A tryptophan, set in a helix and offering both a broad aromatic face and a hydrogen-bonding NH, is the most distinctive residue of this site on arsenate reductase from Rhodobacterales. The binder is a nanobody. All structures and binding changes described here are computational predictions, not experimental observations.

Target sequence: MNKNSILIYGLKNCDSCRKAMKALPDARLVDVRAEGVPEGVLASALATFGDALVNTRSTTWRELGVEQRGAAPLALLQQHPALMKRPLIAVDAQLFLGWSPAVQAELAAIGA

Starting nanobody: EVQLVESGGGLVQAGGSLRLSCVASGITRGLTWAAWYRQPPGNERDWVATIRGDETYYADSVKGRFTVSRDNAKNTLYLQMNSLEPEDTATYYCWDAIREIWGQGTLVTVSS

The predicted pose of the binder on its target:
């Protein structure tokens, strides 16, 4: 079997992202401001996590107009990558959101 | 395949009320980020209301008169429309923001 491909979508200055990188030394950080998140990955993440994928406590969210907040979240996350909760961890095709103990246990269970 | 079917439209006198329904099929997680739009005769499709998780947002023209809600057990989105005005005459569309899928629309006609 081939080795798992592990991508961490996040930011270098994000504490949870740094913790994930330390715990997953084979993972590659994808800086979402610099590289964006591929549309297919965003669509899959939205299908998996729904509204939970979007950080509505951010200054960016609070500065959006009411109609903008009603727009498609795929378009919002493409234009404002910082609105995506971090880290979004991809192990092959399987997605995980955040760095909670539950996420850490799930990743350990699949050998990541 | 995800499908959205609106119902509840019809003819109503000004000042009256209607409740629109949007039933989603083929969805495993429900309508966690969804909206109502409307298209007045001969005009563009306009945003009406959005529900995202536990939050709701309304266009200024309907605020205080319309209420969007959701029943997760039935995978159904509702729009309660009160104090209807002739200007509310339109085809009303349900929209799943996550999957970017539209329903077929239901016609609401408000007579003076």
């Amino acid at each position: 079997m081939n080795k798992n491909s592990i991508l961490i979508y996040g930011l270098k200055n994000c504490d949870s992202c740094r913790k994930a990188m330390k715990a997953l030394p084979d993972a590659r950080l994808v800086d979402v401001r610099a590289e964006g998140v591929p549309e297919g990955v965003l669509a899959s993440a939205l299908a998996t996590f729904g509204d939970a994928l979007v950080n509505t406590r951010s200054t960016t969210w609070r500065e959006l107009g009411v109609e903008q907040r009603g727009a498609a979240p795929l378009a919002l996350l493409q234009q404002h990558p910082a609105l995506m909760k971090r880290p979004l961890i991809a192990v092959d095709a399987q997605l995980f959101l955040g760095w909670s103990p539950a996420v850490q246990a799930e990743l350990a269970a699949i050998g990541a | 395949e995800v499908q959205l079917v609106e119902s509840g439209g019809g003819l109503v006198q000004a000042g009256g009320s209607l409740r629109l329904s949007c039933v989603a099929s083929g969805i495993t997680r429900g309508l966690t980020w969804a909206a109502w739009y409307r298209q007045p005769p001969g005009n563009e499709r306009d945003w009406v209301a959005t529900i995202r998780g536990d939050e709701t947002y309304y266009a200024d023209s309907v605020k205080g008169r319309f209420t969007v809600s959701r029943d997760n057990a039935k995978n159904t989105l509702y729009l309660q429309m009160n104090s209807l005005e002739p200007e509310d005459t339109a085809t009303y569309y349900c929209w799943d923001a996550i999957r970017e899928i539209w329903g077929q629309g239901t016609l609401v006609t408000v007579s003076s």

Numbering is sequential along each chain and follows no antibody scheme. The tryptophan is the target's Trp61. The site also includes the target's Asp51, a helical stretch around Leu46, and a run from Val66 to Leu76 rich in small residues. Every substitution is in the binder, and each mutant is compared with its parent, the best design so far.

## Mutant 1: Ile98 to Thr

Ile98, in CDR3, rests against the target's Leu46 and Gly50. It seems from the prediction that Thr, placed here in the parent, is unfavorable to binding. The mutant cannot be positioned reliably on the target. Thr keeps the branching of Ile but is shorter and polar, probably a poor match for this nonpolar patch. Ile98 stays.

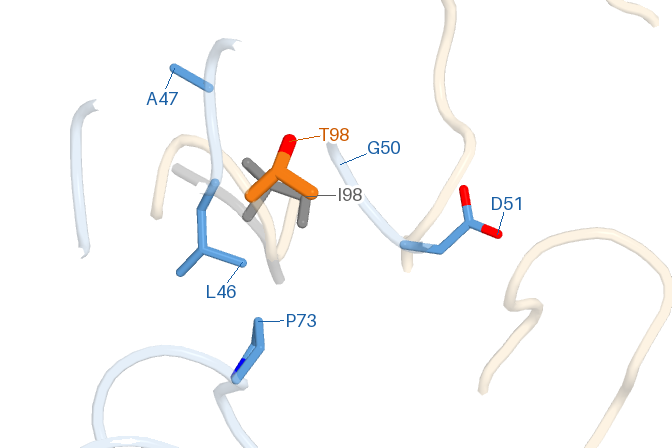
Ile98 to Thr beside the target's Leu46 and Gly50, with the old side chain gray, the new one orange and target residues blue. The close-ups each come from a single predicted structure, whose polar contacts are dashed; a bond that most other predictions lack is treated as absent in the text.

## Mutant 2: Arg29 to Phe

Arg29, in CDR1, lies against the target's Thr48 and hydrogen-bonds to its backbone. Consider Phe in its place, which tends to improve predicted binding. The ring makes no lasting contact with the target, so the contacts do not explain the gain. This mutant becomes the parent.

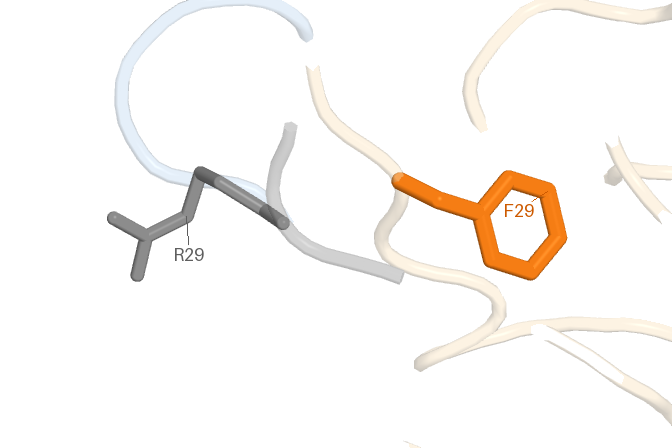
Arg29 to Phe, with the old binder laid onto the new pose and no target residue near enough to draw.

## Mutant 3: Arg52 to Ile, Gly53 to Ala, Tyr58 to Arg

In CDR2, Arg52 forms a salt bridge with the target's Asp51 and touches its Thr56 and Trp61. Gly53 and Tyr58 only graze the target's Asp51 and Val66, respectively. With these substitutions, predicted binding goes up. Ile52 loses the salt bridge but meets Trp61, as the binder's Tyr57 now does too, while Ala53 and Arg58 remain peripheral. Nonpolar cover for the indole may outweigh an exposed ion pair, though no single change can be credited. All three are carried forward.

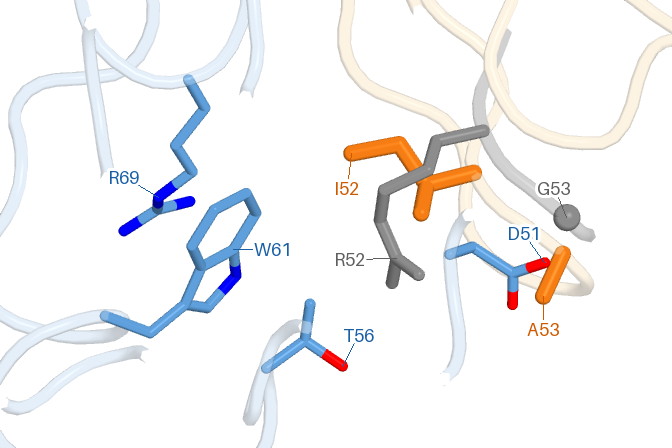
Arg52 to Ile and Gly53 to Ala, near the target's Asp51, Thr56 and Trp61.

## Mutant 4: Tyr57 to Ile, Ala97 to Thr

Tyr57 hydrogen-bonds to the target's Trp61 and lies against both that residue and Arg69. Ala97, in CDR3, skims the target's Ala72 and Pro73. Relative to the parent, modelled binding deteriorates sharply. Ile57 touches the target's Val66 and Arg69, and Thr97 meets its Pro73. The binder's Ile57 and Trp33 are both out of contact with Trp61, a loss for which new bonds from its Glu55 and the backbone of its Ala53 apparently do not compensate. Neither substitution is kept.

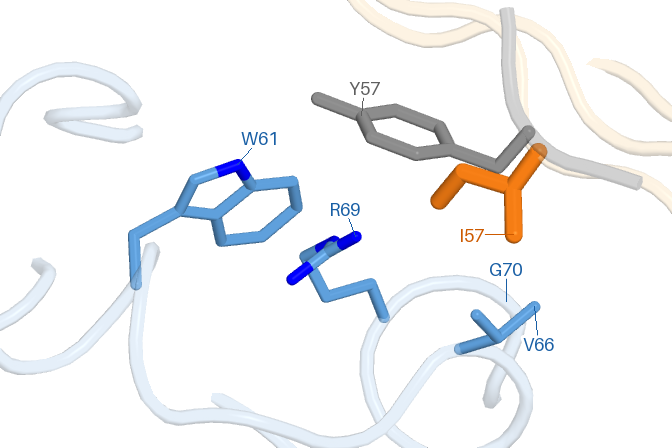
Tyr57 to Ile among the target's Trp61, Val66 and Arg69.

## Mutant 5: Ala53 to Gly, Ala97 to Ser

Both alanines make only glancing contact, Ala53 with the target's Asp51 and Ala97 with its Ala72 and Pro73. This variant is predicted to bind far less tightly than the parent. The new residues remain marginal, but the binder's Tyr57 loses its packing with target Trp61, and its Trp95 leaves target Ala72. A hydroxyl beside a nonpolar loop, or a looser CDR2, could be responsible. The parent stands.

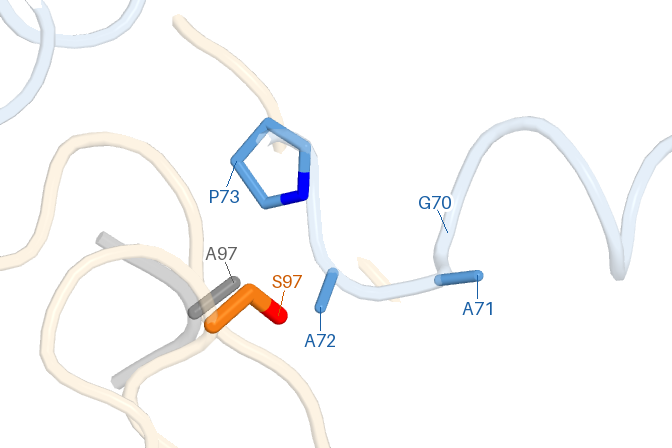
Ala97 to Ser beside the target's Gly70, Ala71, Ala72 and Pro73.

## Mutant 6: Ile52 to Leu, Ala53 to Val, Ile98 to Val

Ile52 contacts the target's Trp61, Ala53 brushes its Asp51, and Ile98 covers its Leu46 and Gly50. In the model, these substitutions appear strongly unfavorable to binding. No dependable pose emerges. All three preserve nonpolar character, which suggests that shape matters at one or more of these positions. None is retained.

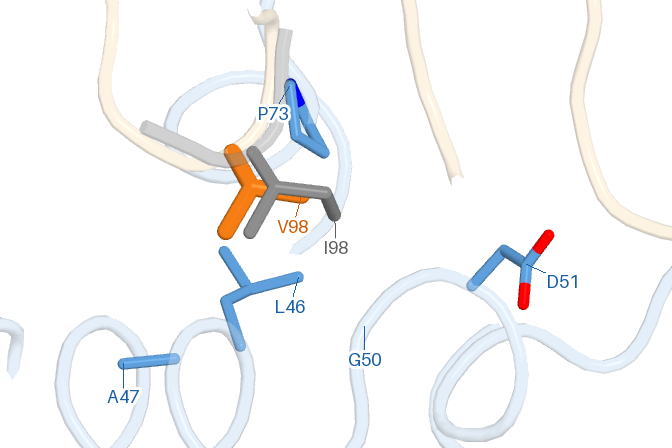
Ile98 to Val near the target's Leu46, Gly50 and Pro73.

## Mutant 7: Arg58 to Pro

Arg58 makes only faint contact with the target's Val66. Consider Pro here, which the model expects to improve binding. Pro58 is just as peripheral, but the binder's framework Trp47 now reaches the target's Arg69, and its Thr50 hydrogen-bonds to that residue's backbone. Proline restricts the main chain and may settle its neighbors into a better fit. This mutant is the new parent.

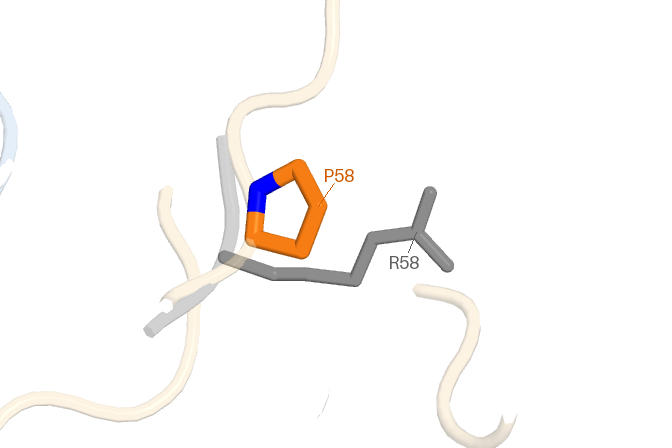
Arg58 to Pro, with no target residue close enough to be shown.

## Mutant 8: Tyr57 to Ser, Ile98 to Pro

Tyr57 bridges the target's Trp61 and Arg69, and Ile98 sits on its Leu46 and Gly50. With this pair, computed binding goes down steeply. Pro98 keeps the partners of Ile, but Ser57 only skims the target's Val66 and Arg69. The binder's Trp33 also loses target Trp61 and Leu76. Ser seems too short to stand in for the ring, although proline may share the blame. Both are dropped.

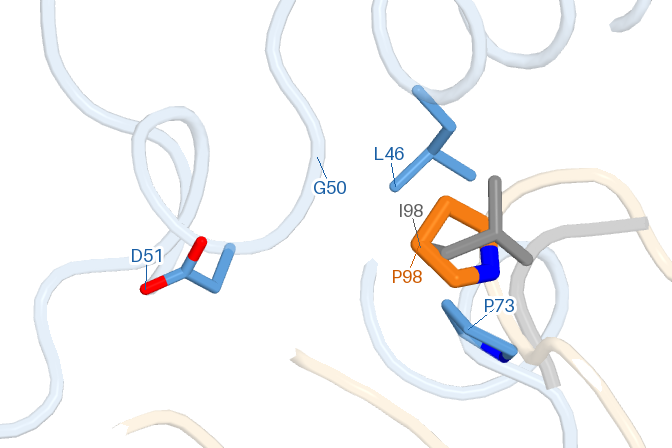
Ile98 to Pro beside the target's Leu46, Gly50 and Pro73.

## Mutant 9: Trp95 to Tyr, Glu100 to Tyr

In CDR3, Trp95 lies over the target's Ala71 and Ala72, and Glu100 also touches Ala72. Against the parent, predicted binding deteriorates severely. Tyr95 finds no stable partner, and Tyr100 contacts the target's Leu74 instead. Hydrogen bonds from the binder's Tyr37 and Thr50 to the backbone of target Gly70 and Arg69 disappear. Losing hold of the alanines plausibly loosens this whole edge. The parent is unchanged.

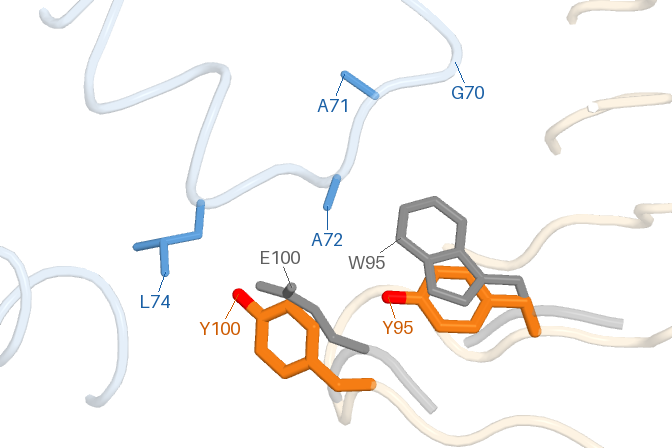
Trp95 to Tyr and Glu100 to Tyr, around the target's Ala71, Ala72 and Leu74.

## Mutant 10: Ala53 to Gly

Ala53 lies at the fringe of the target's Asp51. The Gly variant is expected to bind about as tightly as the parent. Its contact is equally slight, so the methyl group seems dispensable. By inference, Ser97 is the likelier cause of the loss in mutant 5, though the parents differ. Ala53 remains.

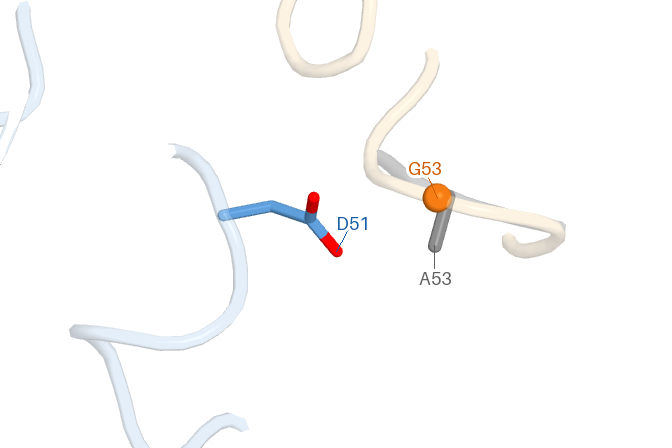
Ala53 to Gly next to the target's Asp51.

## Mutant 11: Glu55 to Met, Ala97 to Trp

Glu55 grazes the target's Thr56, and Ala97 its Ala72 and Pro73. It seems that these substitutions are highly unfavorable to predicted binding. The model finds no trustworthy arrangement of the complex. An indole may not fit where a methyl group sat, but the effect of Met55 cannot be separated out. Neither is adopted.

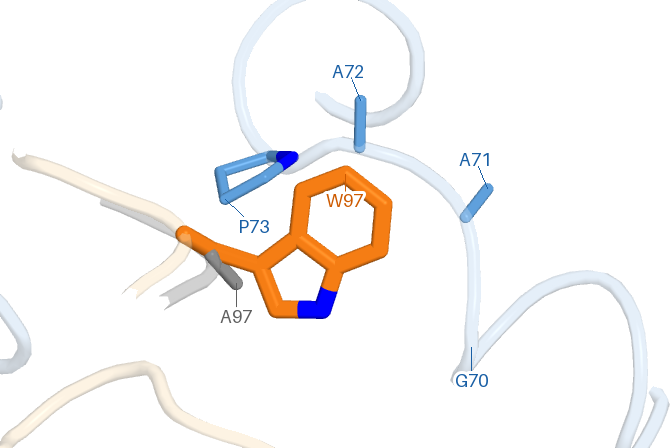
Ala97 to Trp by the target's Gly70, Ala71, Ala72 and Pro73.

## Mutant 12: Phe29 to Arg, Trp33 to Tyr

In CDR1, Phe29 brushes the target's Ala47, while Trp33 spans its Asp51, Val54, Trp61, Pro73 and Leu76. Consider the two changes together, which tend to improve modelled binding. Arg29 hydrogen-bonds to the backbone of target Ala47 and Thr48. Tyr33 keeps Asp51, Val54 and Pro73 but gives up the rest. The smaller ring may let CDR1 seat better, which could explain why Arg29 is welcome despite mutant 2, but neither change is isolated. Both pass into the parent.

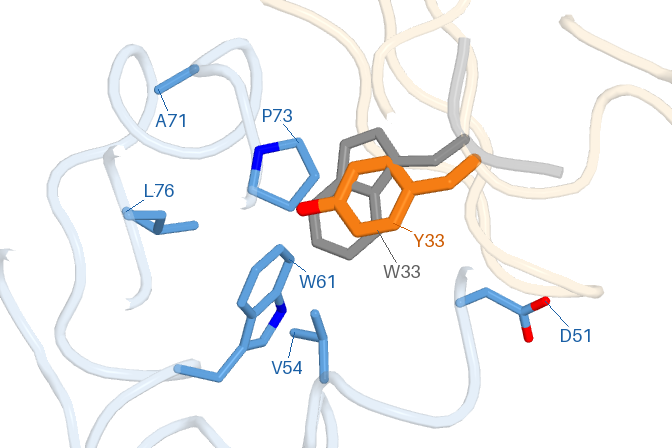
Trp33 to Tyr amid the target's Asp51, Val54, Trp61, Pro73 and Leu76.

## Mutant 13: Tyr33 to Trp, Tyr57 to Asp

Tyr33 contacts the target's Asp51, Val54 and Pro73, and Tyr57 its Trp61 and Arg69. Here, predicted binding falls a long way. Trp33 regains its wider reach, and Asp57 forms a salt bridge with target Arg69 but abandons Trp61. The binder's Arg29 and Tyr37 lose their bonds to the backbone of target Ala47 and Gly70. An ion pair seems a poor exchange for the ring, though Trp33 may also contribute. Both tyrosines stay.

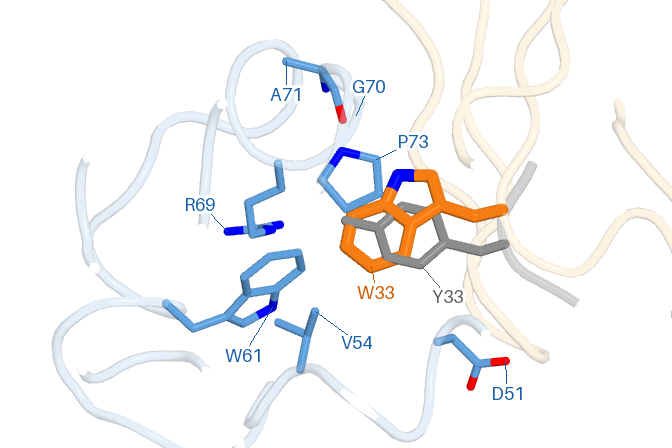
Tyr33 to Trp near the target's Asp51, Val54, Trp61 and Pro73.

## Mutant 14: Thr32 to Pro

Thr32, in CDR1, touches the target's Asp51 and hydrogen-bonds to it. With Pro, computed binding deteriorates greatly relative to the parent. The contact survives, but the hydrogen bond does not. Proline has neither a hydroxyl nor a backbone NH, so it probably covers the carboxylate without satisfying it. Thr32 is retained.

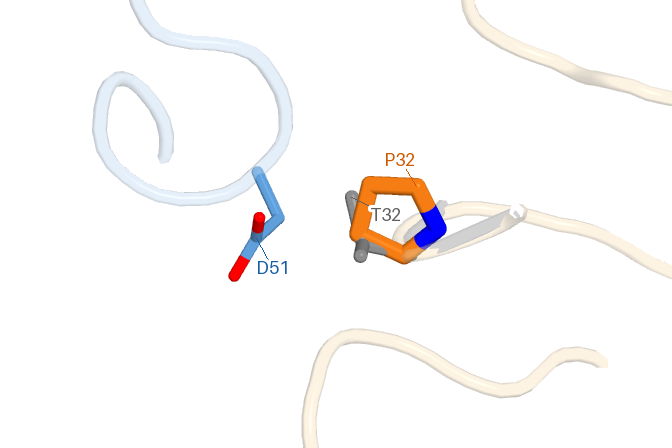
Thr32 to Pro beside the target's Asp51.

## Mutant 15: Glu100 to Arg

Glu100 leans on the target's Ala72. The Arg variant is predicted to bind much less tightly than the parent. It yields no reliable pose, and a modest contact with alanine does not explain so large an effect. Greater bulk or reversed charge may disturb CDR3. Glu100 stays.

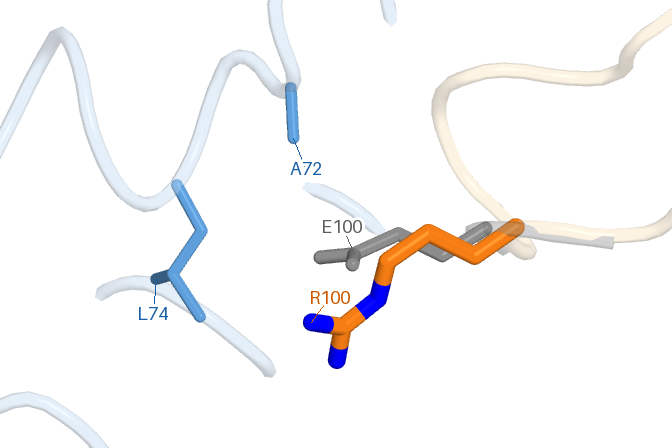
Glu100 to Arg near the target's Ala72 and Leu74.

## Mutant 16: Thr32 to Asn, Tyr33 to Trp, Ala97 to Pro

Thr32 hydrogen-bonds to the target's Asp51, Tyr33 lies against its Asp51, Val54 and Pro73, and Ala97 now rests on Pro73. The combination appears very unfavorable to binding in the model. Trp33 adds target Trp61 and Pro97 keeps Pro73, but Asn32 touches Asp51 without bonding to it, and the binder's Arg29 loses its bond to target Ala47. The missing Asp51 bond echoes mutant 14 and may be part of the cause. None of the three is kept.

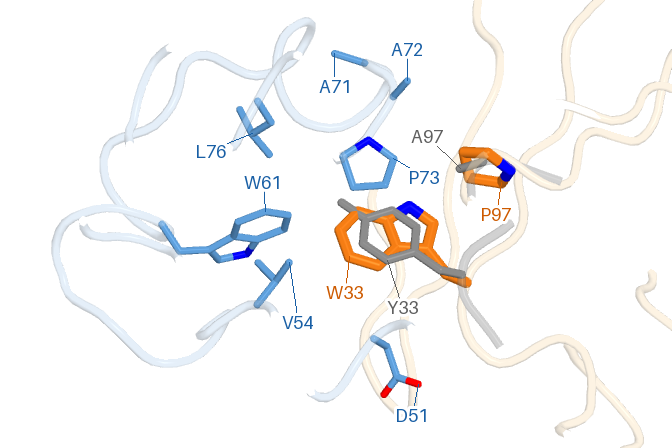
Tyr33 to Trp and Ala97 to Pro, with the target's Asp51, Val54, Trp61 and Pro73.

## Mutant 17: Tyr57 to Phe

Tyr57 lies against the target's Trp61 and Arg69, with a hydrogen bond to the former. Consider Phe, which tends to leave predicted binding alone. The bond is gone, as is that between the binder's Arg29 and target Ala47, but the ring holds both partners and adds target Thr56. Aromatic packing thus appears to matter more than the hydroxyl. The parent keeps Tyr57.

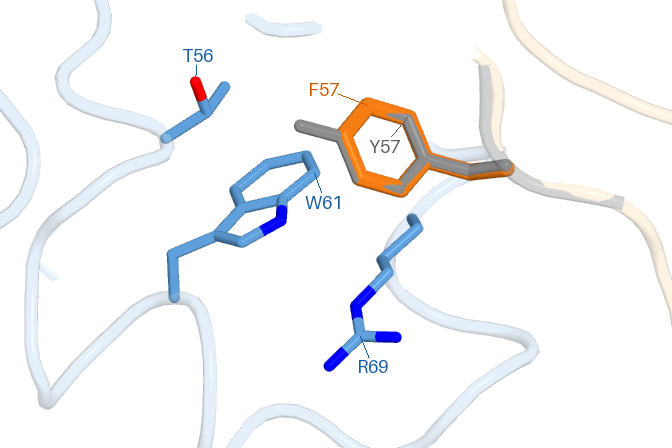
Tyr57 to Phe among the target's Thr56, Trp61 and Arg69.

## Mutant 18: Tyr57 to Pro

The same Tyr57, spanning the target's Trp61 and Arg69, now becomes Pro. Modelled binding goes down dramatically. Pro57 touches only Arg69, and although the binder's Glu55 gains a hydrogen bond to Trp61, its Tyr33 and Trp47 lose target Val54 and Glu67, respectively. Like Ile, Ser and Asp here, Pro fails to cover Trp61, which is the likely common fault. It is not carried forward.

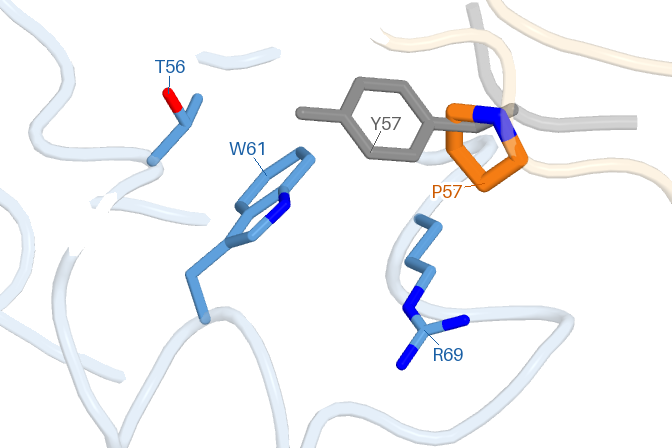
Tyr57 to Pro near the target's Thr56, Trp61 and Arg69.

## Mutant 19: Ile52 to Leu

Ile52 nestles against the target's Thr56 and Trp61. With Leu, predicted binding deteriorates drastically relative to the parent. The complex has no well-defined pose. Leu differs only in where it branches, so the beta branch of Ile probably suits the local fit or the CDR2 backbone. This substitution could also account for mutant 6. Ile52 stays.

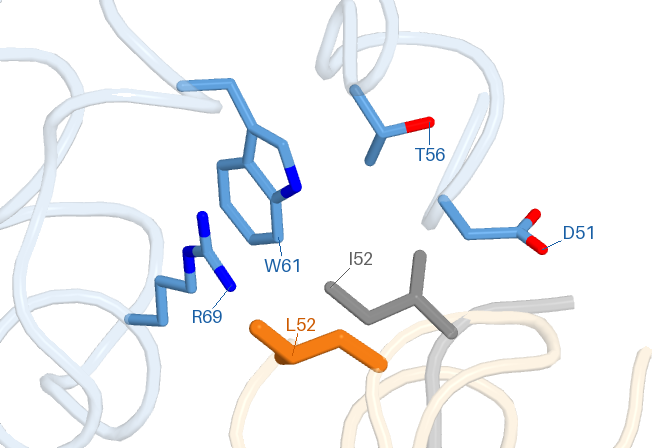
Ile52 to Leu near the target's Asp51, Thr56 and Trp61.

## What the target wants

The best design is mutant 12, which has a confidently modelled interface and is predicted to bind far better than the starting nanobody. Its net substitutions are Trp33 to Tyr, Arg52 to Ile, Gly53 to Ala and Tyr58 to Pro.

Final nanobody: EVQLVESGGGLVQAGGSLRLSCVASGITRGLTYAAWYRQPPGNERDWVATIIADETYPADSVKGRFTVSRDNAKNTLYLQMNSLEPEDTATYYCWDAIREIWGQGTLVTVSS

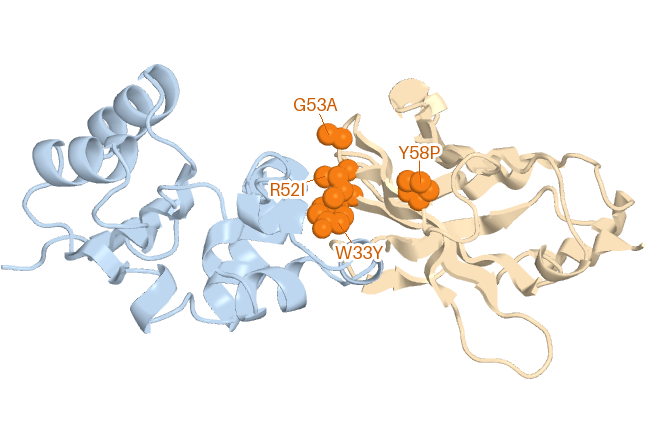
The final complex, with the target pale blue, the binder pale orange and side chains that differ from the start as orange spheres.

The predictions favor covering the target's Trp61 with Ile at binder position 52 and an aromatic ring, Tyr or Phe, at 57. They favor a hydrogen bond from Thr32 to the target's Asp51, and the nonpolar Ile98 over its Leu46 and Gly50. Tyr33 and Arg29 are supported as a pair, the arginine bonding to the target's backbone.

Along the target's stretch from Val66 to Pro73, the preferred design uses Trp47 and Trp95 for packing, Tyr37 and Thr50 for backbone hydrogen bonds, and Glu100 beside target Ala72. Pro58 appears to help indirectly, and binder position 53 accepts Ala or Gly. Ala97 is best left alone, although its replacements occur only alongside other changes.

The predictions disfavor Pro32, Leu52, Thr98, Arg100 and the nonaromatic residues tried at binder position 57. On this surface, close shape matching and well-placed hydrogen bonds appear to count for more than salt bridges.